Q: A methionine on one helix of this target, an anti-sigma-factor antagonist from Betaproteobacteria, meets three hydrophobic side chains of a starting nanobody. What surrounds it?

The target: MISHDVDNGIYRVKVEGEMTIYHALEHKQALLECLGHCTEMEINLSGVSEMDTTGFQLLVLAKREAEKIGRPMRLVKHSPATLEVMDLFHMAAYFGDPVVMP

The nanobody binder: DVQLVESGGGLVQPGGSLRLSCAASGRTFSSYAMGWFRQAPGKAREFVVAISRGGVTADAVSLEGRFTISRDNAKNTVYLQINSLRPEDTAVYYCASLRLRGTTGEVIENAVDYWGQGTLVTVSS

Co-folded model of the target and the binder:
């Protein structure tokens, strides 16, 4: 449920289905493997049907690892489920509280 | 339409804990992100904590994690656990249903579809 295309070192990753505790190990392994080979990684979340706390923390982990090795990672598309999660964290940031975002 | 009824408010001592409940009725509860807000005397209503349909939570960092939201979709109920209560937590606490549409600035101010009537929490030394 994670696939990718490679374009001149840019990994265009797509996630389909649930980003939850039930798929966390599979998703973590796939994302970190792509990150280890990329010059840049774009993650398309438009196919994500559900996201729980574990799925969200996986995006945070991947972003922190990307920063650690100096390789850009960004989210390029969203689903209703992932937009809801992003809005929750922007809601906290809007009130002046710091929030770590992927 | 969703109707929201809070309960569990009352008088507590500093350092104590309290659990608020919000019973939802009407449309499918599981279709909404839910949140808690509060309004202290003489202050504007402020965000406390929210939970997505899938269980992801976000809280106001200034509250230092003392406020925990949870939901039970089978009971159509949202909970707010408040720990280490301080006198400045005295406020009317409101349950809210949220319509999150992916626009950040407008979502915060217009995110609420329905408000509860509120439940008073008084922290008295």
């Amino acid at each position: 449920m994670i696939s990718h295309d490679v374009d001149n070192g840019i990994y265009r990753v797509k996630v389909e289905g649930e980003m939850t505790i039930y798929h966390a190990l599979e998703h973590k392994q796939a994302l970190l493997e792509c990150l280890g080979h990329c010059t840049e990684m774009e993650i398309n979340l438009s196919g994500v049907s559900e996201m729980d706390t574990t799925g969200f923390q996986l995006l945070v982990l991947a972003k922190r690892e990307a920063e650690k090795i100096g390789r850009p990672m960004r989210l390029v598309k969203h689903s209703p489920a992932t937009l809801e999660v992003m809005d929750l964290f922007h809601m906290a940031a809007y009130f002046g509280d710091p929030v770590v975002m992927p | 339409d969703v109707q929201l009824v809070e309960s569990g408010g009352g008088l507590v001592q500093p350092g104590g804990s309290l659990r608020l409940s919000c019973a939802a009725s009407g449309r499918t509860f599981s279709s909404y992100a839910m949140g808690w807000f509060r309004q202290a005397p003489g202050k504007a209503r402020e965000f406390v904590v929210a939970i997505s349909r899938g269980g992801v939570t976000a809280d106001a960092v200034s509250l230092e994690g003392r406020f925990t939201i949870s939901r039970d979709n089978a009971k159509n109920t949202v909970y707010l656990q408040i720990n280490s209560l301080r006198p400045e937590d005295t406020a009317v606490y409101y349950c809210a249903s949220l319509r999150l549409r992916g626009t950040t600035g407008e979502v915060i101010e217009n995110a609420v579809d329905y408000w509860g009537q509120g439940t008073l929490v008084t922290v008295s030394s």

A: That is Met91, in a hydrophobic stretch with target Leu88, Phe89, Tyr94 and Phe95, beside the acidic Glu84 and Asp87. The binder covers this site with its CDR2 and CDR3 loops and part of its framework. Numbering is sequential along each chain, with no antibody scheme. All structures and outcomes here are computed, not measured.

Q: What does the first round, R53W/G105Y/V107E/I108L, do to the binder?

A: It gives a predicted loss against the starting design, our initial reference. In CDR2, Arg53 forms a salt bridge with target Glu84, while Ile108 in CDR3 rests against target His90, Met91 and Tyr94. Tryptophan cannot pair charges, which may matter, but the variant has no reliable placement from which to read new contacts.

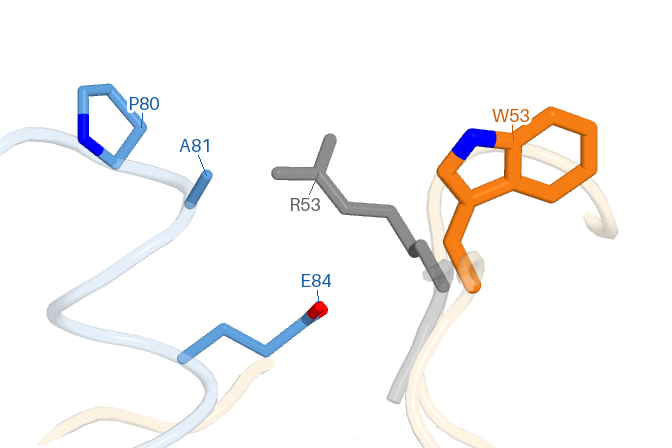
R53W overlaid on the reference pose near target Pro80, Ala81 and Glu84, with the old side chain gray, the new one orange and the target's residues blue. Here and below, any dashes link polar atoms that lie close in one sampled model; only those that persist from model to model count as bonds in the text.

Q: What about I51A alone?

A: The prediction is essentially level, so the reference stays. Either side chain at this CDR2 position only grazes target Leu88, suggesting that its bulk adds little. Binder Glu106 picks up a contact with target Tyr94, without evident benefit.

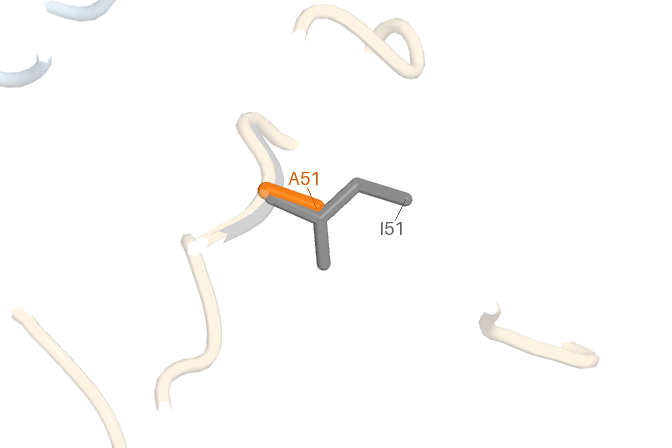
I51A, with no target residue near enough to draw.

Q: And A50S/L98V/L100V/E109Q?

A: A predicted loss follows. In the reference's CDR3, Leu98 touches target Met91, Leu100 lies against target Glu84, Asp87 and Leu88, and Glu109 hydrogen-bonds to target Tyr94. The shorter valines may fail to reach the helix, though the new pose is uncertain and no change is isolated.

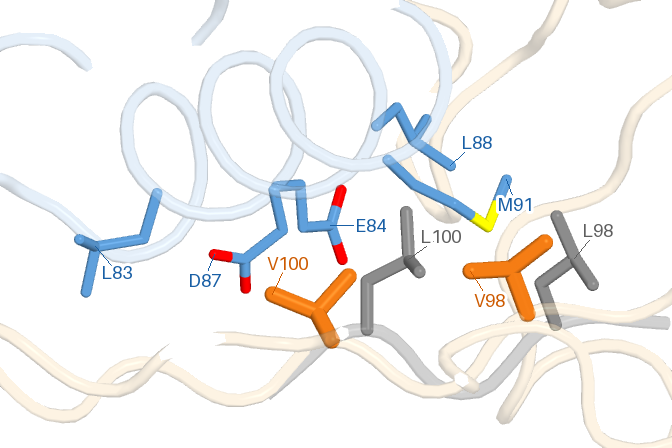
L100V and L98V beside target Leu83, Glu84, Asp87, Leu88 and Met91.

Q: How does V56I/A58T/L100M fare?

A: It is a predicted loss, with no dependable pose. Binder Val56 normally nestles against target Asp52, Val85 and Phe89, and binder Ala58 against target Leu88 and Phe89. Larger side chains could crowd this CDR2 patch, or the flexible methionine could be a poor substitute for Leu100.

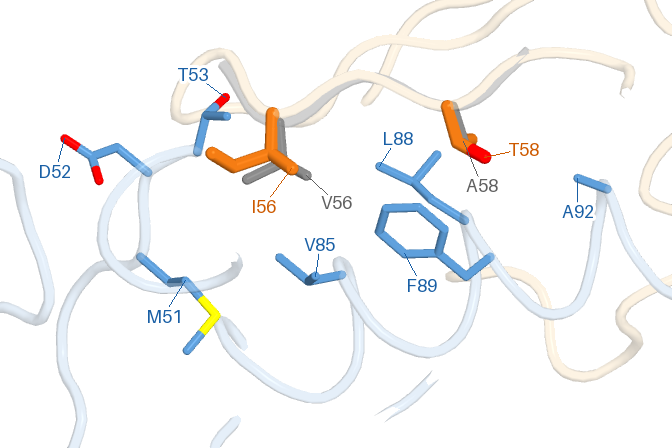
V56I and A58T overlaid on the reference pose, near target Asp52, Val85, Leu88 and Phe89.

Q: What comes of I51L/R53M/G54H/E109R?

A: Another predicted loss. Methionine removes the charge that binder Arg53 offers target Glu84, and arginine reverses the charge of binder Glu109, the partner of target Tyr94. Binder Ile51 and Gly54 have only marginal contacts to lose. The polar changes are plausible causes, but the new arrangement is unresolved.

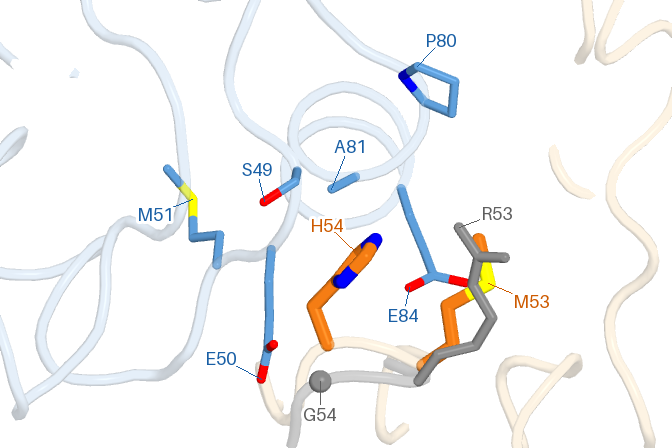
G54H and R53M overlaid on the reference pose, near target Glu50, Met51 and Glu84.

Q: Where does R53Q/L98N/I108F land?

A: On a predicted loss, without a trustworthy pose. Binder Leu98 and Ile108 both contact target Met91, so making one polar and the other bulkier may spoil that hydrophobic fit. Glutamine also gives up the salt bridge to target Glu84.

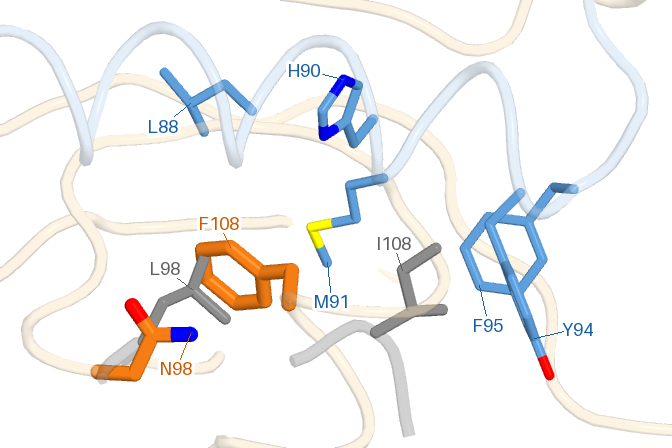
I108F and L98N overlaid on the reference pose, near target His90, Met91, Tyr94 and Phe95.

Q: What happens with S52R/G54L/T104P/I108Y?

A: The result is a predicted loss. The binder's small Ser52 sits against target Glu84, where arginine may not fit despite its complementary charge. Proline could bend CDR3 near target His90, and tyrosine could crowd target Met91. With no firm placement, these remain guesses.

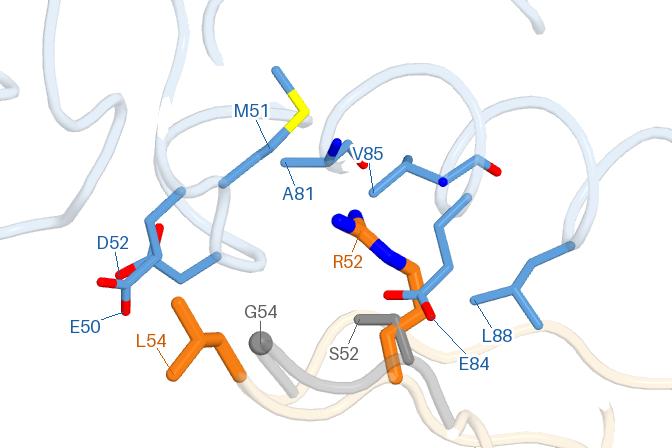
S52R and G54L overlaid on the reference pose, near target Met51, Asp52, Glu84 and Leu88.

Q: And A50G/R53K/A111H?

A: This brings a predicted gain and becomes the reference. Binder Lys53 keeps the packing and backbone hydrogen bond with target Glu84, though not the salt bridge. Binder position 50 still skims target Leu88, His111 finds no steady partner, and Leu98 loses its contact with target Met91. These contacts do not explain the gain.

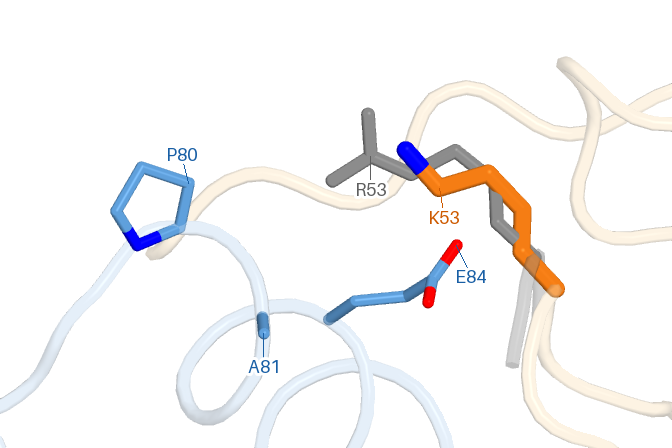
R53K beside target Pro80, Ala81 and Glu84.

Q: What does V56L do by itself?

A: It causes a large predicted loss. In this reference, binder Val56 fits among target Asp52, Phe56, Val85 and Phe89, whereas the leucine variant cannot be placed reliably. Leucine is also hydrophobic but is longer and branches farther out, so shape appears to matter here.

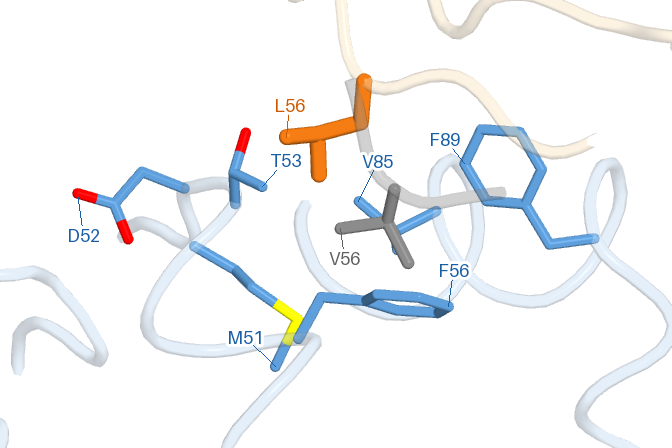
V56L among target Asp52, Phe56, Val85 and Phe89.

Q: How about T57S/D59L/E106P/V107K?

A: A predicted gain, and all four changes carry forward. In CDR3, Pro106 lies against target Tyr94, where the reference's glutamate has no steady contact; proline rings often pack well on aromatics. Binder Ser57, Leu59 and Lys107 only brush the target. Elsewhere, binder Leu98 and His111 now meet target Met91, and Arg101 trades its backbone bond to target Asp87 for contact with target Leu83. Broader hydrophobic packing may be responsible, but no single change can claim the credit.

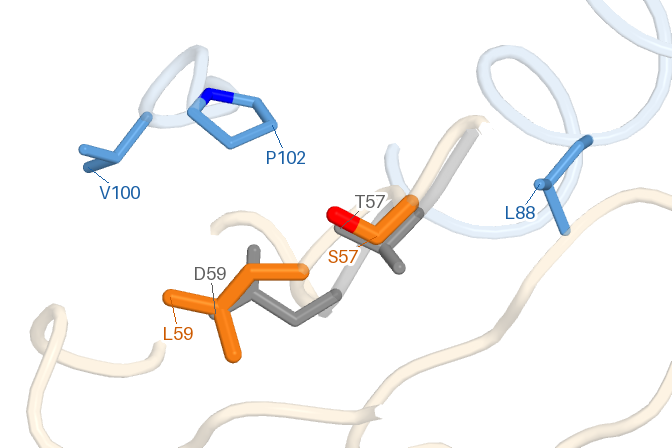
T57S and D59L with target Leu88, Val100 and Pro102.

Q: What follows from G55K/L100N/R101S?

A: A large predicted loss, leaving the pose undetermined. Binder Gly55 makes a backbone hydrogen bond to target Thr53, which may depend on glycine's flexibility. Binder Leu100 spans target Glu84, Asp87, Leu88 and Met91, and Arg101 leans on target Leu83. Asparagine and serine would probably cover that surface less well.

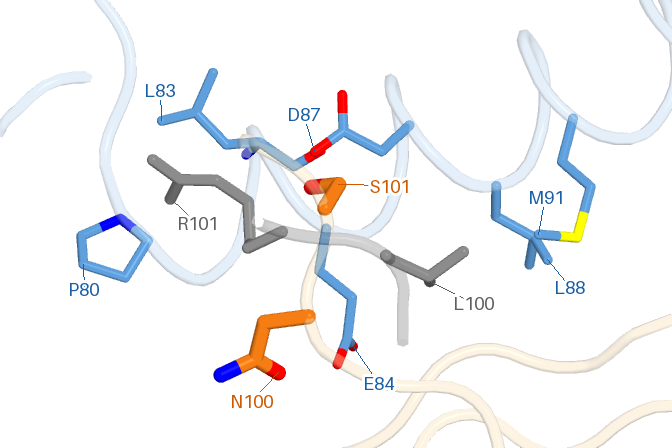
L100N and R101S overlaid on the reference pose, near target Leu83, Glu84, Asp87, Leu88 and Met91.

Q: And V56P?

A: The predicted loss is large. Binder Val56 here touches target Met51, Asp52, Phe56, Val85 and Phe89, and no convincing pose survives its replacement. Proline lacks valine's fork and constrains the backbone, so it may both underfill the pocket and distort CDR2.

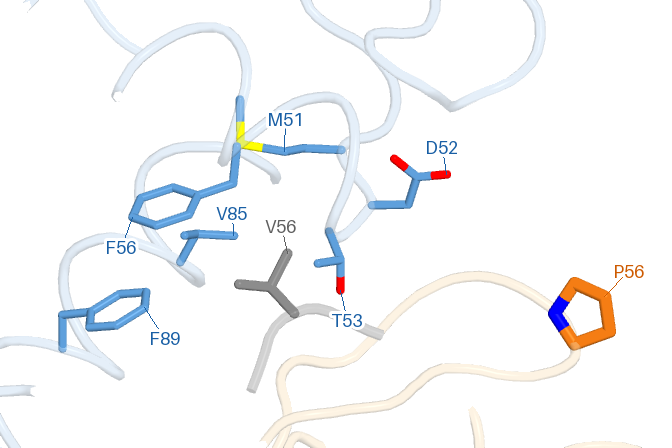
V56P overlaid on the reference pose, among target Met51, Asp52, Phe56, Val85 and Phe89.

Q: What does I51V/G54I/S57T/P106R give?

A: It gives a large predicted loss. The three CDR2 positions make only glancing contact in the reference, while Pro106 rests on target Tyr94. Losing that ring may hurt, as may forcing branched isoleucine into a glycine position, but the variant's pose is too uncertain to tell.

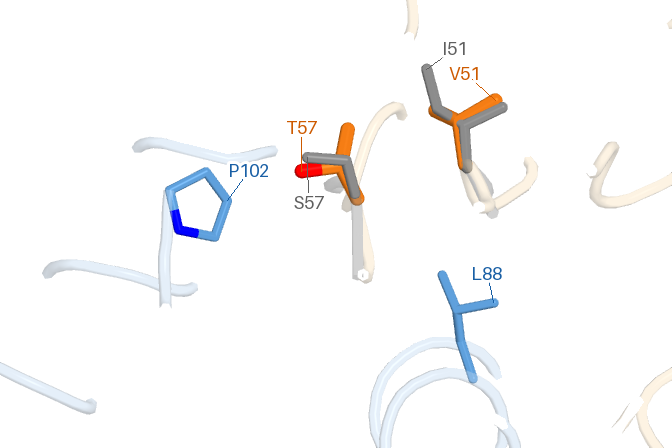
S57T and I51V overlaid on the reference pose, near target Leu88 and Pro102.

Q: How does G54H/R101L/G105P/P106E compare?

A: It shows a large predicted loss and no settled pose. The changes replace binder Arg101, against target Leu83, and binder Pro106, against target Tyr94. Moving the proline one position earlier could also reshape CDR3, and histidine's effect in CDR2 cannot be separated out.

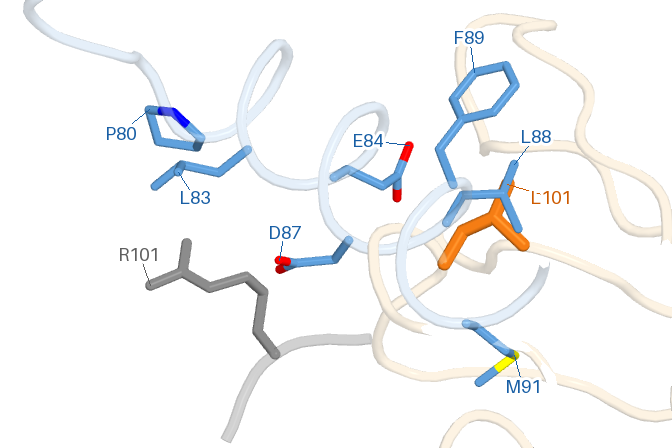
R101L overlaid on the reference pose, near target Leu83, Glu84 and Asp87.

Q: What about G54K alone?

A: That yields a predicted gain and a new reference. Binder Gly54 grazes target Met51, Asp52 and Glu84, yet Lys54 has no steady contact. Binder Arg101 and Gly102 gain backbone hydrogen bonds to target Asp87, and binder Ala60 meets target Gly96. In exchange, binder Gly55 loses its bond to target Thr53, Val56 its contact with target Phe56, and Lys53 a salt bridge to target Glu84 present in the preceding reference. The benefit seems indirect, perhaps a shifted pose or longer-range attraction to this acidic surface.

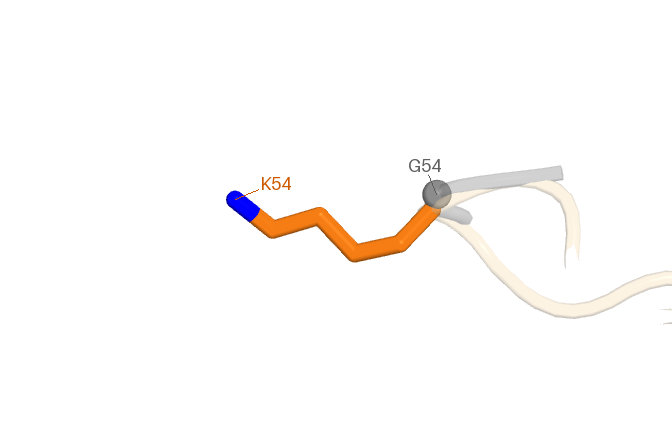
G54K, with the old binder overlaid on the new pose and no target residue near enough to draw.

Q: And S52Y/S57A/L100Y/G102D?

A: A large predicted loss results. Tyrosines may be too bulky where binder Ser52 and Leu100 press against target Glu84. Binder Gly102 makes a backbone bond to target Asp87, so aspartate there could bring like charges together. No reliable pose is available to confirm either idea.

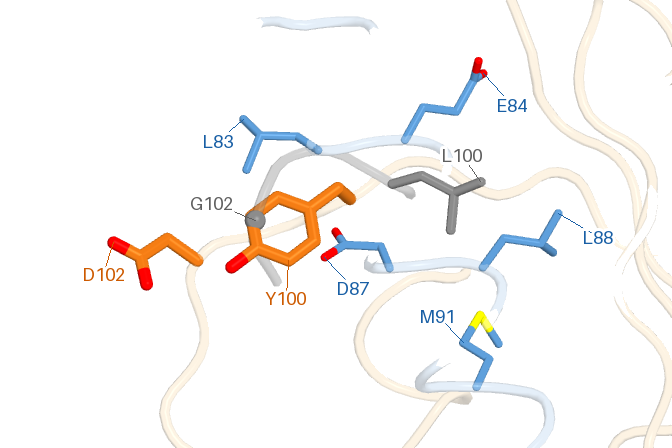
L100Y and G102D overlaid on the reference pose, near target Glu84, Asp87, Leu88 and Met91.

Q: Which design comes out best overall?

A: The one carrying A50G/R53K/G54K/T57S/D59L/E106P/V107K/A111H. It is a large predicted gain over the start, with a moderately confident modelled interface.

Its sequence: DVQLVESGGGLVQPGGSLRLSCAASGRTFSSYAMGWFRQAPGKAREFVVGISKKGVSALAVSLEGRFTISRDNAKNTVYLQINSLRPEDTAVYYCASLRLRGTTGPKIENHVDYWGQGTLVTVSS

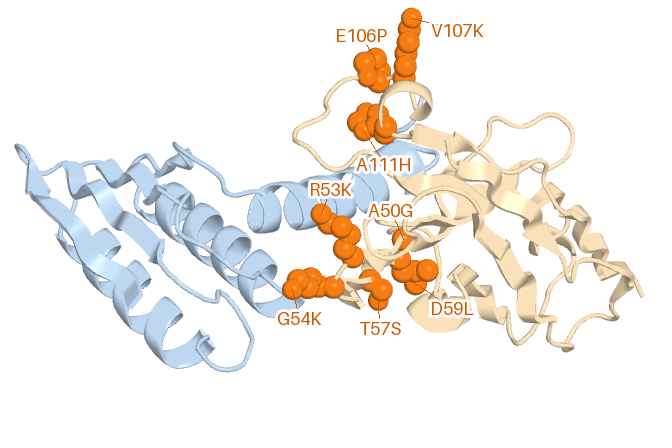
The whole final complex, with the target pale blue, the binder pale orange and side chains that differ from the start as orange spheres.

Q: So what does this target want from a binder?

A: The predictions favor hydrophobic and ring-shaped side chains around target Met91 and Phe95, supplied by binder Phe37, Phe47, Leu98, Ile108 and His111, with Pro106 on target Tyr94. Binder Leu100 and Ala58 cover target Leu88, while Ser52 and Lys53 meet target Glu84. Backbone hydrogen bonds tie binder residues 101 to 103 to target Asp87, and framework Val61 and Ser62 to target Ala92 and Gly96.

The clearest preferences, each isolated by single changes, are valine over leucine or proline at binder position 56, and lysine over glycine at 54. More tentatively, since these changes come in groups, the predictions argue against bulk at binder position 52, aromatics at 100 or 108, shorter or polar replacements for Leu98 and Leu100, and negative charge beside target Asp87.